User: The target is a DUF4367 domain-containing protein from Paenibacillus.

Target sequence: MYKRLRILLILSAFILLTSCSSNDKTDTGYGKPENATRMVITEDGLKWDIDKSAPSFEDTIKQVSFNVKQIKLPFPPTNTSASIIKAPFDMIQLTYASLEMGCQLILVESNSEDTSEPEGKSGPKLRDGTPTWIQSDSAMSALYWRKDGLTYLLMSQRVRDHSFVPLYNEEDLAVIADSLY

Starting minibinder: PTVEEYAEKIRQAKTVEEIERIGSEAFAALPSAKDIEQIVLTLSERLSKEEFHKRLWRFMFTWVRANFARLIIG

Structure prediction before any mutation:
């Protein structure tokens, strides 16, 4: 009991240090979700544009016409962003990235009236019985489902030796999908 | 090409396959959500509702993949 309590305190201190490090950087592309709103192409590659006048992640998700769900993250992100696409319906992309780990988890949500047969193989059912479809390829894992008038696409990817590979398998994506709140 | 050049190519395309190919190129090339919004609108005008909705999520997959590549490699 005593040794486990010390371990928990060490983990808590690590979380606080991560929080503190987010206070000081402009131009890094890493930081607090409320300021990292878009990518910018530069001569040195892609960077996150930190625009303090732009809506935060939390304010952006409030701008769509439906209740945006979020996921419980299985890793600490270095970057988050939310991007709205309004034509002819609402669609929002939530991106959770770790540039330190070379990975991302992306959730797209939409109120589009998609009644077509989904592409891909039948995937794992969600805990509530909702069917899913696997839309993965060799570079990115992807799980698609519809629930309560919304359509969802959950994708995950990591870098390996300057290639892209799936981060999570489809069973793990289904567990992450069950964490929607 | 610019977002307007892609939109014009989509408007002038003759077949659904050509529209899909140009749409995929646009989603791979344009990182901005604002630019993608214009491409989505143009595609929705050129494709039937069924053809558009059937392909939309493949276009989104393409866009996500291309943006992640830019984020890491650059």

Expert: All structures and outcomes here are computed predictions, not measurements.

User: In the binder's helix 4, W63 rests on the target's I85 and Q93, and V64 on its I106, M140 and M155. Would you expect W63Q/V64K to loosen the binder's hold?

Expert: Yes, the predicted hold loosens, and the mutant has no reliable placement. A charge among the hydrophobic neighbours of position 64 may be costly, though the two changes cannot be separated. The start remains the working design.

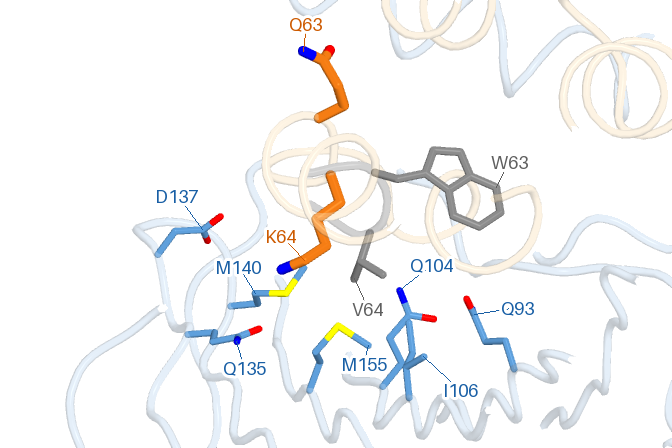
W63Q/V64K near target Q93, I106, M140 and M155, with old side chains gray, new ones orange and target residues blue. Here and below, any dashes link polar atoms that lie close in one sampled model; the text counts only contacts that most of the models share.

User: Binder I73, near the end of helix 4, makes no consistent target contact. Verdict on I73F?

Expert: Strongly beneficial, as modelled. The binder shifts, and F73 meets target H162 and F164, probably because its ring reaches aromatic partners that isoleucine cannot. This becomes the working design.

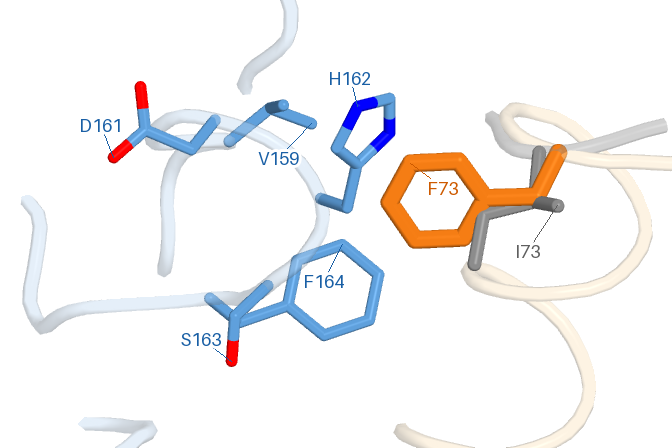
I73F beside target H162 and F164.

User: Nearby, binder A69 touches target F164. Does A69I show enhanced affinity over the working design?

Expert: No, predicted affinity is greatly diminished. I69 still touches F164, but the binder moves, parting its P31, N67 and F73 from target I41, L46 and F164, respectively. The branched side chain seems too bulky here.

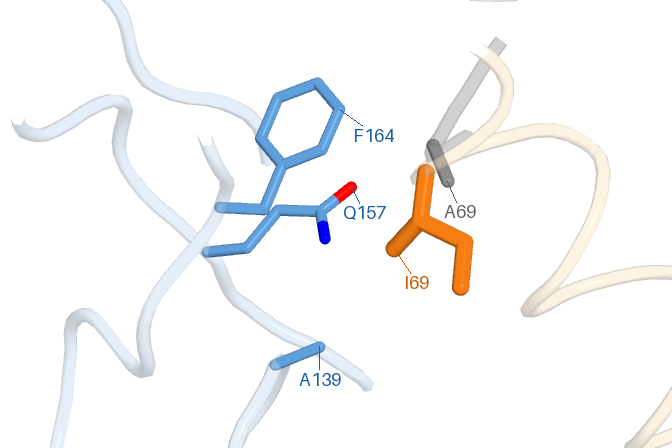
A69I near target F164, with the old binder laid onto the new pose.

User: Binder E37, in helix 3, lies against target I85 and K86 and hydrogen-bonds to the K86 backbone. Binder L71, in helix 4, touches target W48 and L99. Is binding increased, decreased or unchanged by E37Y/L71H?

Expert: Sharply decreased in the prediction, with no dependable pose. Tyrosine may forfeit the hydrogen bond, and histidine may suit a hydrophobic patch poorly; either could be responsible.

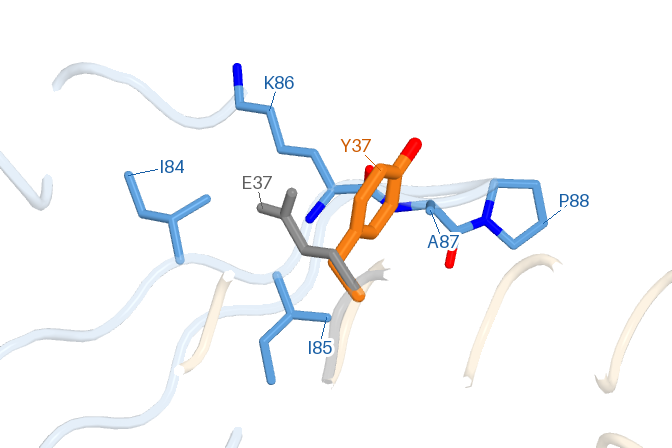
E37Y near target I85 and K86, with the mutant laid onto the earlier design's pose.

User: E37D shortens that same glutamate but keeps its charge. Would you expect a looser hold?

Expert: Yes, a much looser one is predicted. D37 retains target I85 and the backbone hydrogen bond but stops packing against K86. Binder F61 and N67 lose target A142 and L46, although binder L71 gains target M39. Glutamate's length apparently matters.

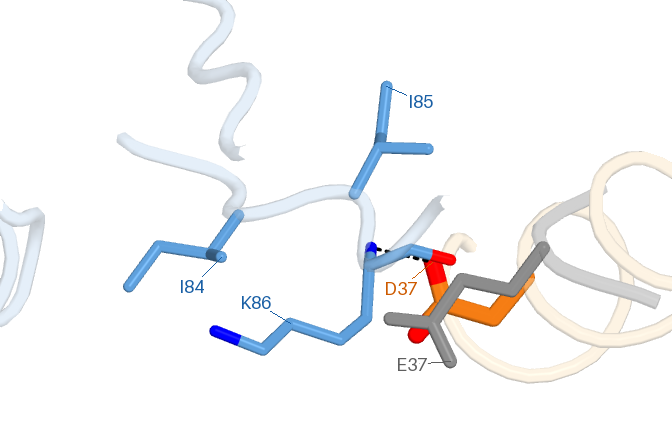
E37D beside target I84, I85 and K86.

User: Binder F52, in helix 4, leans on F89 in a target loop. Verdict on F52W?

Expert: Detrimental, by the prediction. W52 still meets F89, while binder R65 loses target M140. The larger ring may alter how the helix sits, but the contacts give no clear explanation.

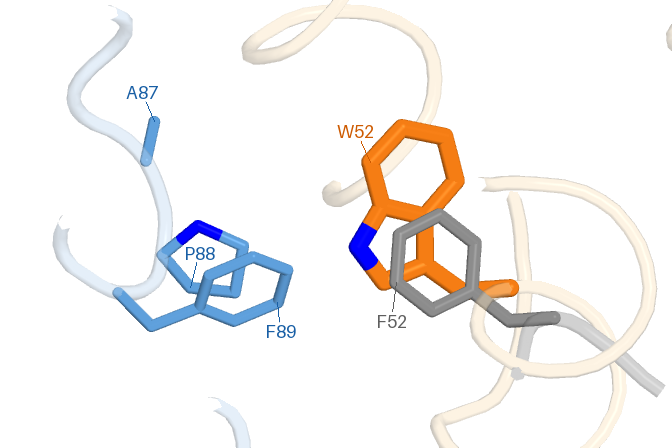
F52W beside target P88 and F89.

User: Next along the helix, binder H53 touches target D114. Does H53K enhance affinity?

Expert: No, computed affinity is greatly diminished. The binder adopts a different pose, and K53 finds no stable partner. A compact ring may fit this loop better than a long, flexible cation, despite the loop's acidity.

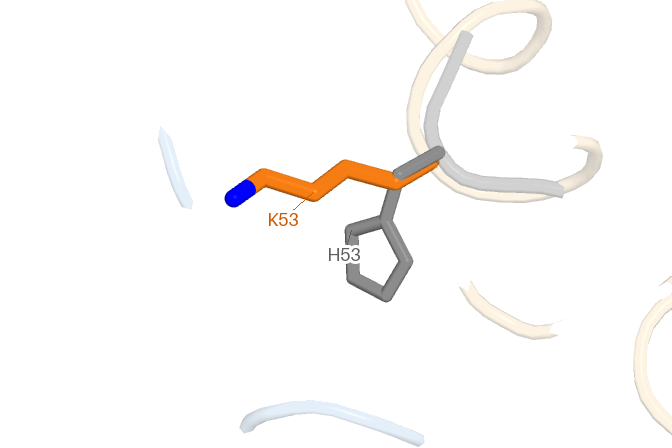
H53K, with the old binder laid onto the new pose.

User: P31, in a binder loop, contacts target I41. How would you classify the effect of P31F on binding?

Expert: Essentially unchanged, as predicted. F31 touches target I41 and L46, and binder F68 and L71 add target G102 and M39. These extra contacts bring no evident benefit, so P31 stays.

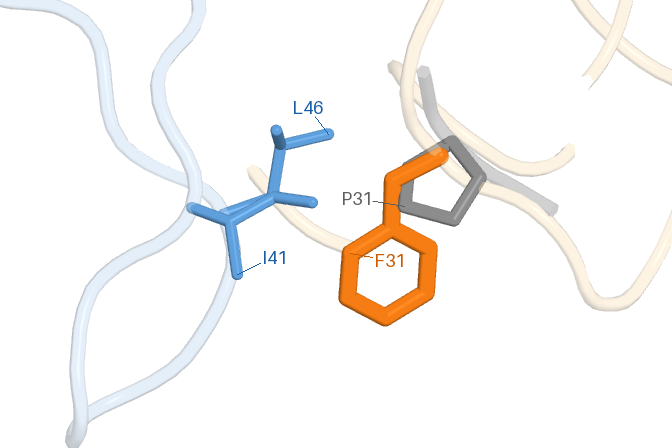
P31F beside target I41 and L46.

User: In helix 4, binder F61 covers target D137, M140 and A142, while binder I72 touches target V159. Would F61I/I72F loosen the hold?

Expert: No, the modelled hold is about the same. I61 meets target M140 and L153, and F72 spans target L99, G102 and V159. A loss at one site could be offsetting a gain at the other. Neither change is kept.

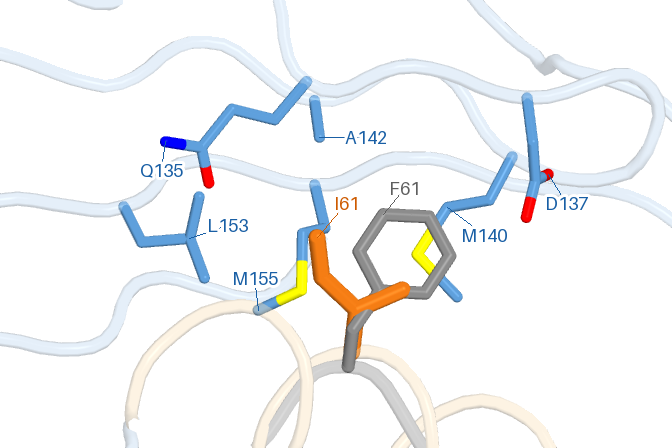
F61I among target D137, M140, A142 and L153.

User: Back at binder E37, with its packing on target I85 and K86 and its backbone hydrogen bond, what is the verdict on E37M?

Expert: Heavily detrimental in the prediction. M37 touches only K86, the pose shifts, and binder P31, M60 and F61 lose target I41, V108 and A142. Methionine offers length without the hydrogen bond, and aspartate the reverse, suggesting this site needs both.

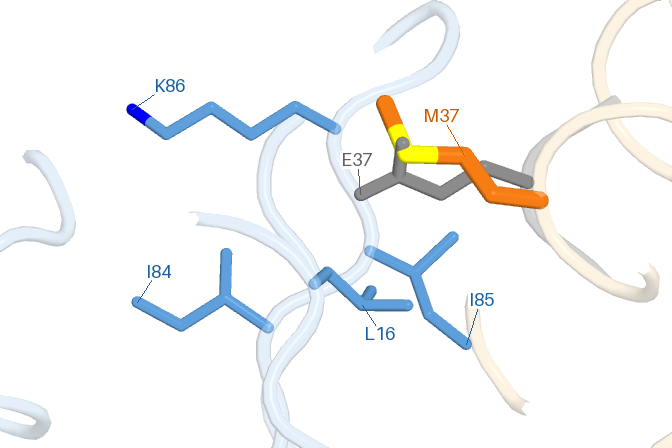
E37M beside target I85 and K86.

User: Binder W63 lies over I85 and Q93 on the target's strands. Does W63R show enhanced affinity?

Expert: Yes, predicted affinity is enhanced, and W63R joins the working design. R63 only grazes Q93; binder L71 gains target K47, while binder R65 loses target M140. Tryptophan appears dispensable, but these contacts do not explain the improvement.

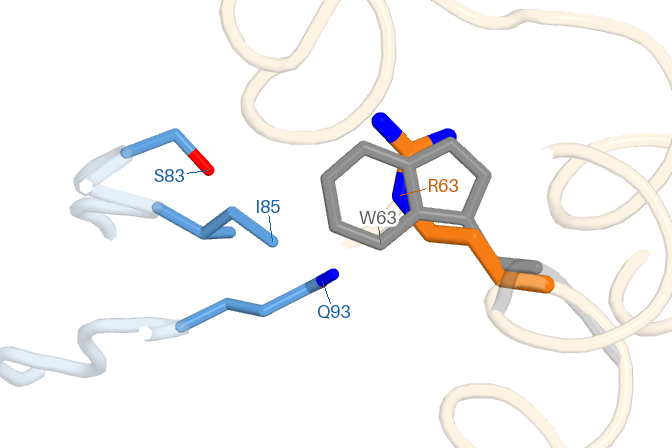
W63R near target S83, I85 and Q93.

User: Binder R58, in helix 4, forms a salt bridge with target E119. Classify the effect of R58F on binding.

Expert: Greatly decreased, as computed, and the binder cannot be placed with confidence. Phenylalanine cannot pair with a carboxylate, so losing the salt bridge is the likely cause.

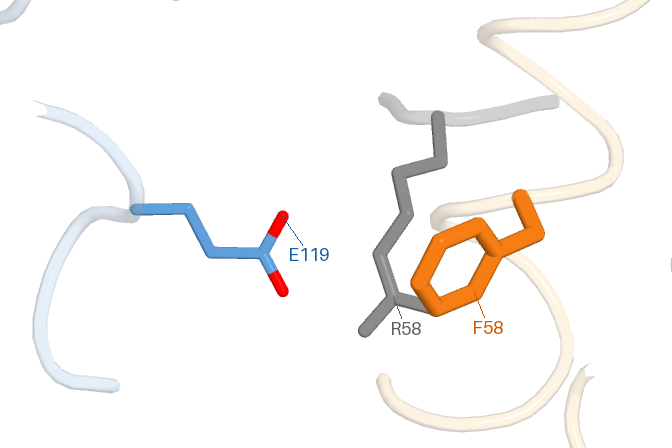
R58F near target E119, with the mutant laid onto the earlier design's pose.

User: In helix 4, binder W57 nestles among target M91, V108, S110, Y144, T151 and L153, and binder L71 against target L46, K47 and W48. Would you expect W57Y/L71A to loosen the hold?

Expert: Yes, it is predicted to loosen greatly. Y57 hydrogen-bonds to S110 and T151 but loses M91, A71 merely brushes its neighbours, and binder M60 loses target V108. New hydrogen bonds may not repay the lost hydrophobic packing, though this pair alone cannot assign blame.

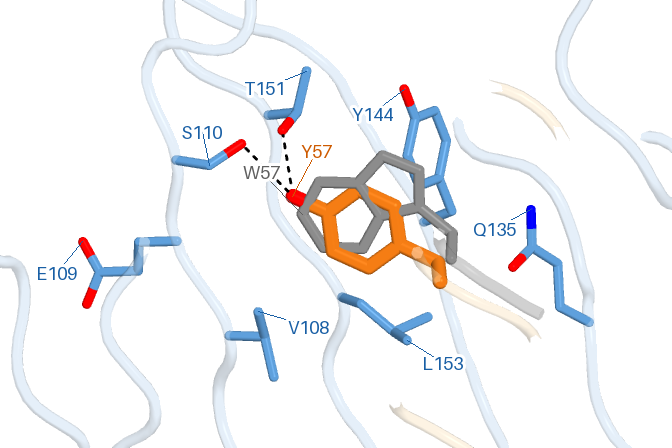
W57Y among target V108, S110, Y144, T151 and L153.

User: Binder R63 only skims target Q93. Verdict on R63S?

Expert: Strongly detrimental, as modelled. S63 has no lasting contact, binder P31 loses target I41 and L46, and binder N67 also loses L46. A long side chain may support this edge of the interface indirectly.

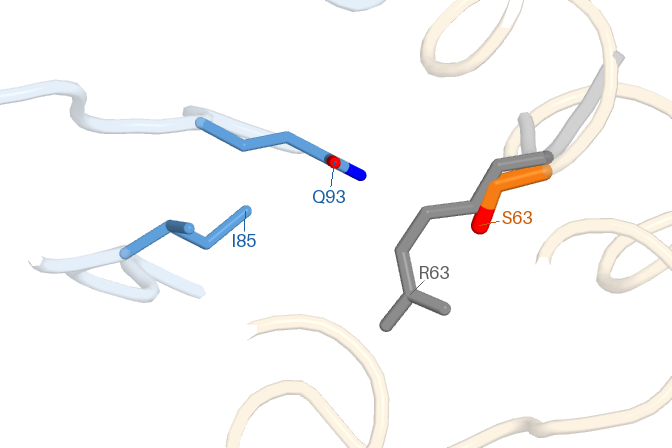
R63S near target I85 and Q93.

User: Binder F68, in helix 4, sits against target C103, Q104, Q157 and F164. Does F68N improve affinity over the working design?

Expert: No, expected affinity falls steeply, and no trustworthy pose emerges. Small, polar asparagine probably cannot fill the space the ring occupies.

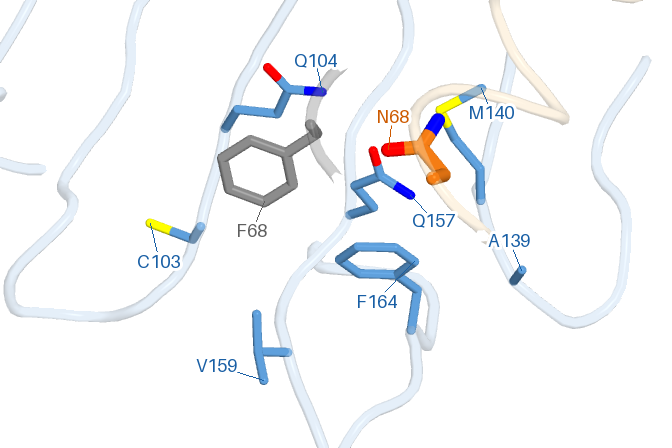
F68N near target C103, Q104, Q157 and F164, with the mutant laid onto the earlier design's pose.

User: Binder F61 now contacts target D137, M140, A142 and M155. Is binding increased, decreased or unchanged by F61V?

Expert: Greatly decreased, by the prediction. V61 hardly reaches target M140, L153 and M155, and binder W57 loses target M91. Valine is probably too short to pack here.

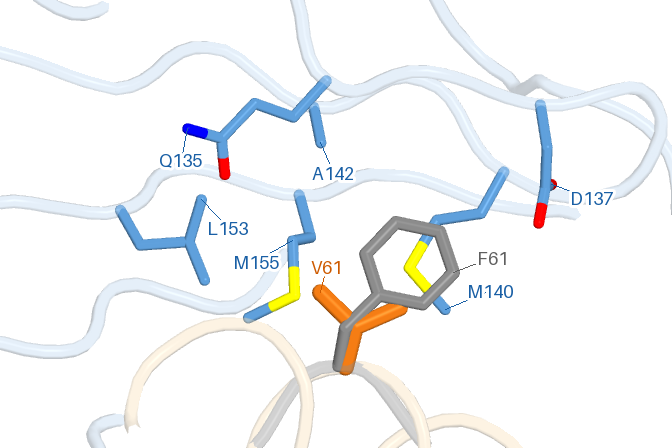
F61V near target M140, L153 and M155.

User: A helical turn from that same F61, binder R65 forms a salt bridge with target D137. Would F61K/R65K loosen the hold?

Expert: No, the predicted hold tightens, and both changes enter the working design. K61 lies along target Q135 and M140 and hydrogen-bonds to the Q135 backbone, while K65 keeps the salt bridge and touches M140. Binder V40, K49 and E50 gain packing with target F89, E113 and S116. Lysine's hydrocarbon stem and charged tip plausibly suit this mixed surface, though neither change can take sole credit.

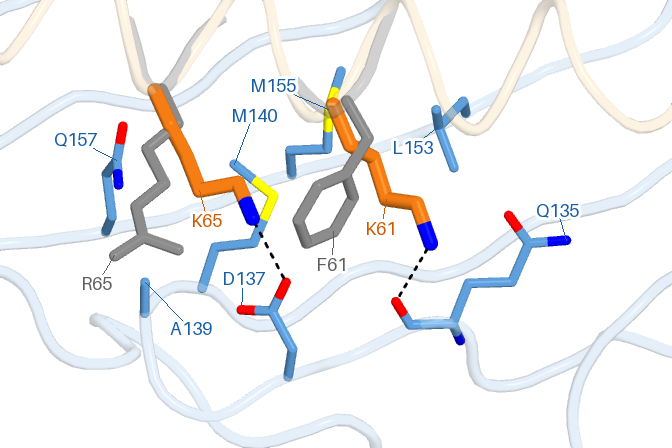
F61K/R65K beside target Q135, D137 and M140.

User: Binder L71 now rests on target K47, W48 and L99. Verdict on L71A alone?

Expert: Neutral in the prediction, so L71 stays. A71 retains only W48; binder K61 gains target M155, while binder V40 and N67 lose target F89 and L46. Leucine's bulk seems unnecessary, which points to W57Y as the likelier problem in W57Y/L71A, although the backgrounds differ.

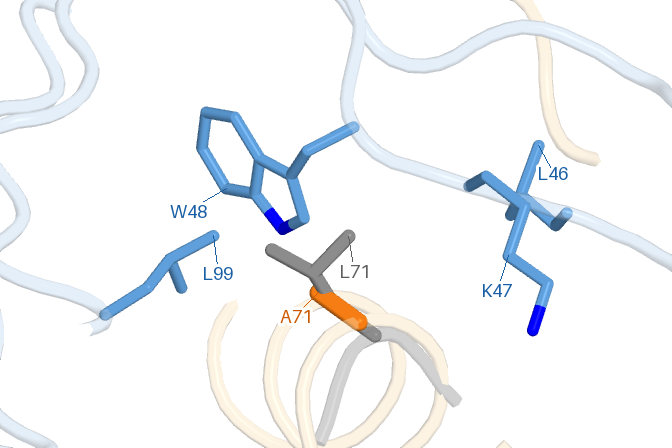
L71A near target K47, W48 and L99.

User: Which design is best overall?

Expert: The one carrying F61K/W63R/R65K/I73F, which has a confidently modelled interface and is predicted to bind far better than the start.

Its sequence: PTVEEYAEKIRQAKTVEEIERIGSEAFAALPSAKDIEQIVLTLSERLSKEEFHKRLWRFMKTRVKANFARLIFG

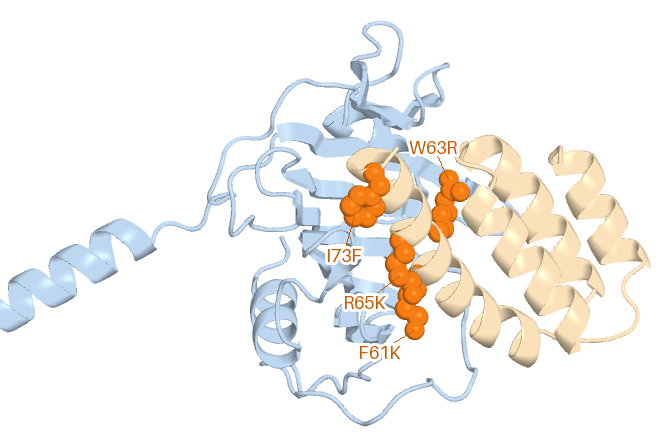
The whole final complex, with the target pale blue, the binder pale orange and side chains that differ from the start as orange spheres.

User: What does this target want from a binder?

Expert: The predictions favor a long helix laid across the target's strands and anchored by aromatic side chains: binder W57 by target V108, Y144 and L153, binder F68 by target C103, Q104 and F164, and binder F73 by target H162 and F164. Between these, they favor a small residue at binder position 69 and probably a hydrophobic one at 64.

Among polar contacts, they favor binder E37 reaching the target's K86 backbone, binder H53 against the target loop around D114, and binder R58 paired with target E119. Lysines at binder positions 61 and 65 do well together near target Q135, D137 and M140, and arginine is preferred at 63 despite little direct contact.

Binder positions 31 and 71 tolerate the single changes tried. The predictions argue against extra bulk at 52 or 69, short side chains at 61 or 63, lysine at 53, shrinking the aromatic anchors, and giving up either the salt bridge at 58 or glutamate's reach and hydrogen bond at 37.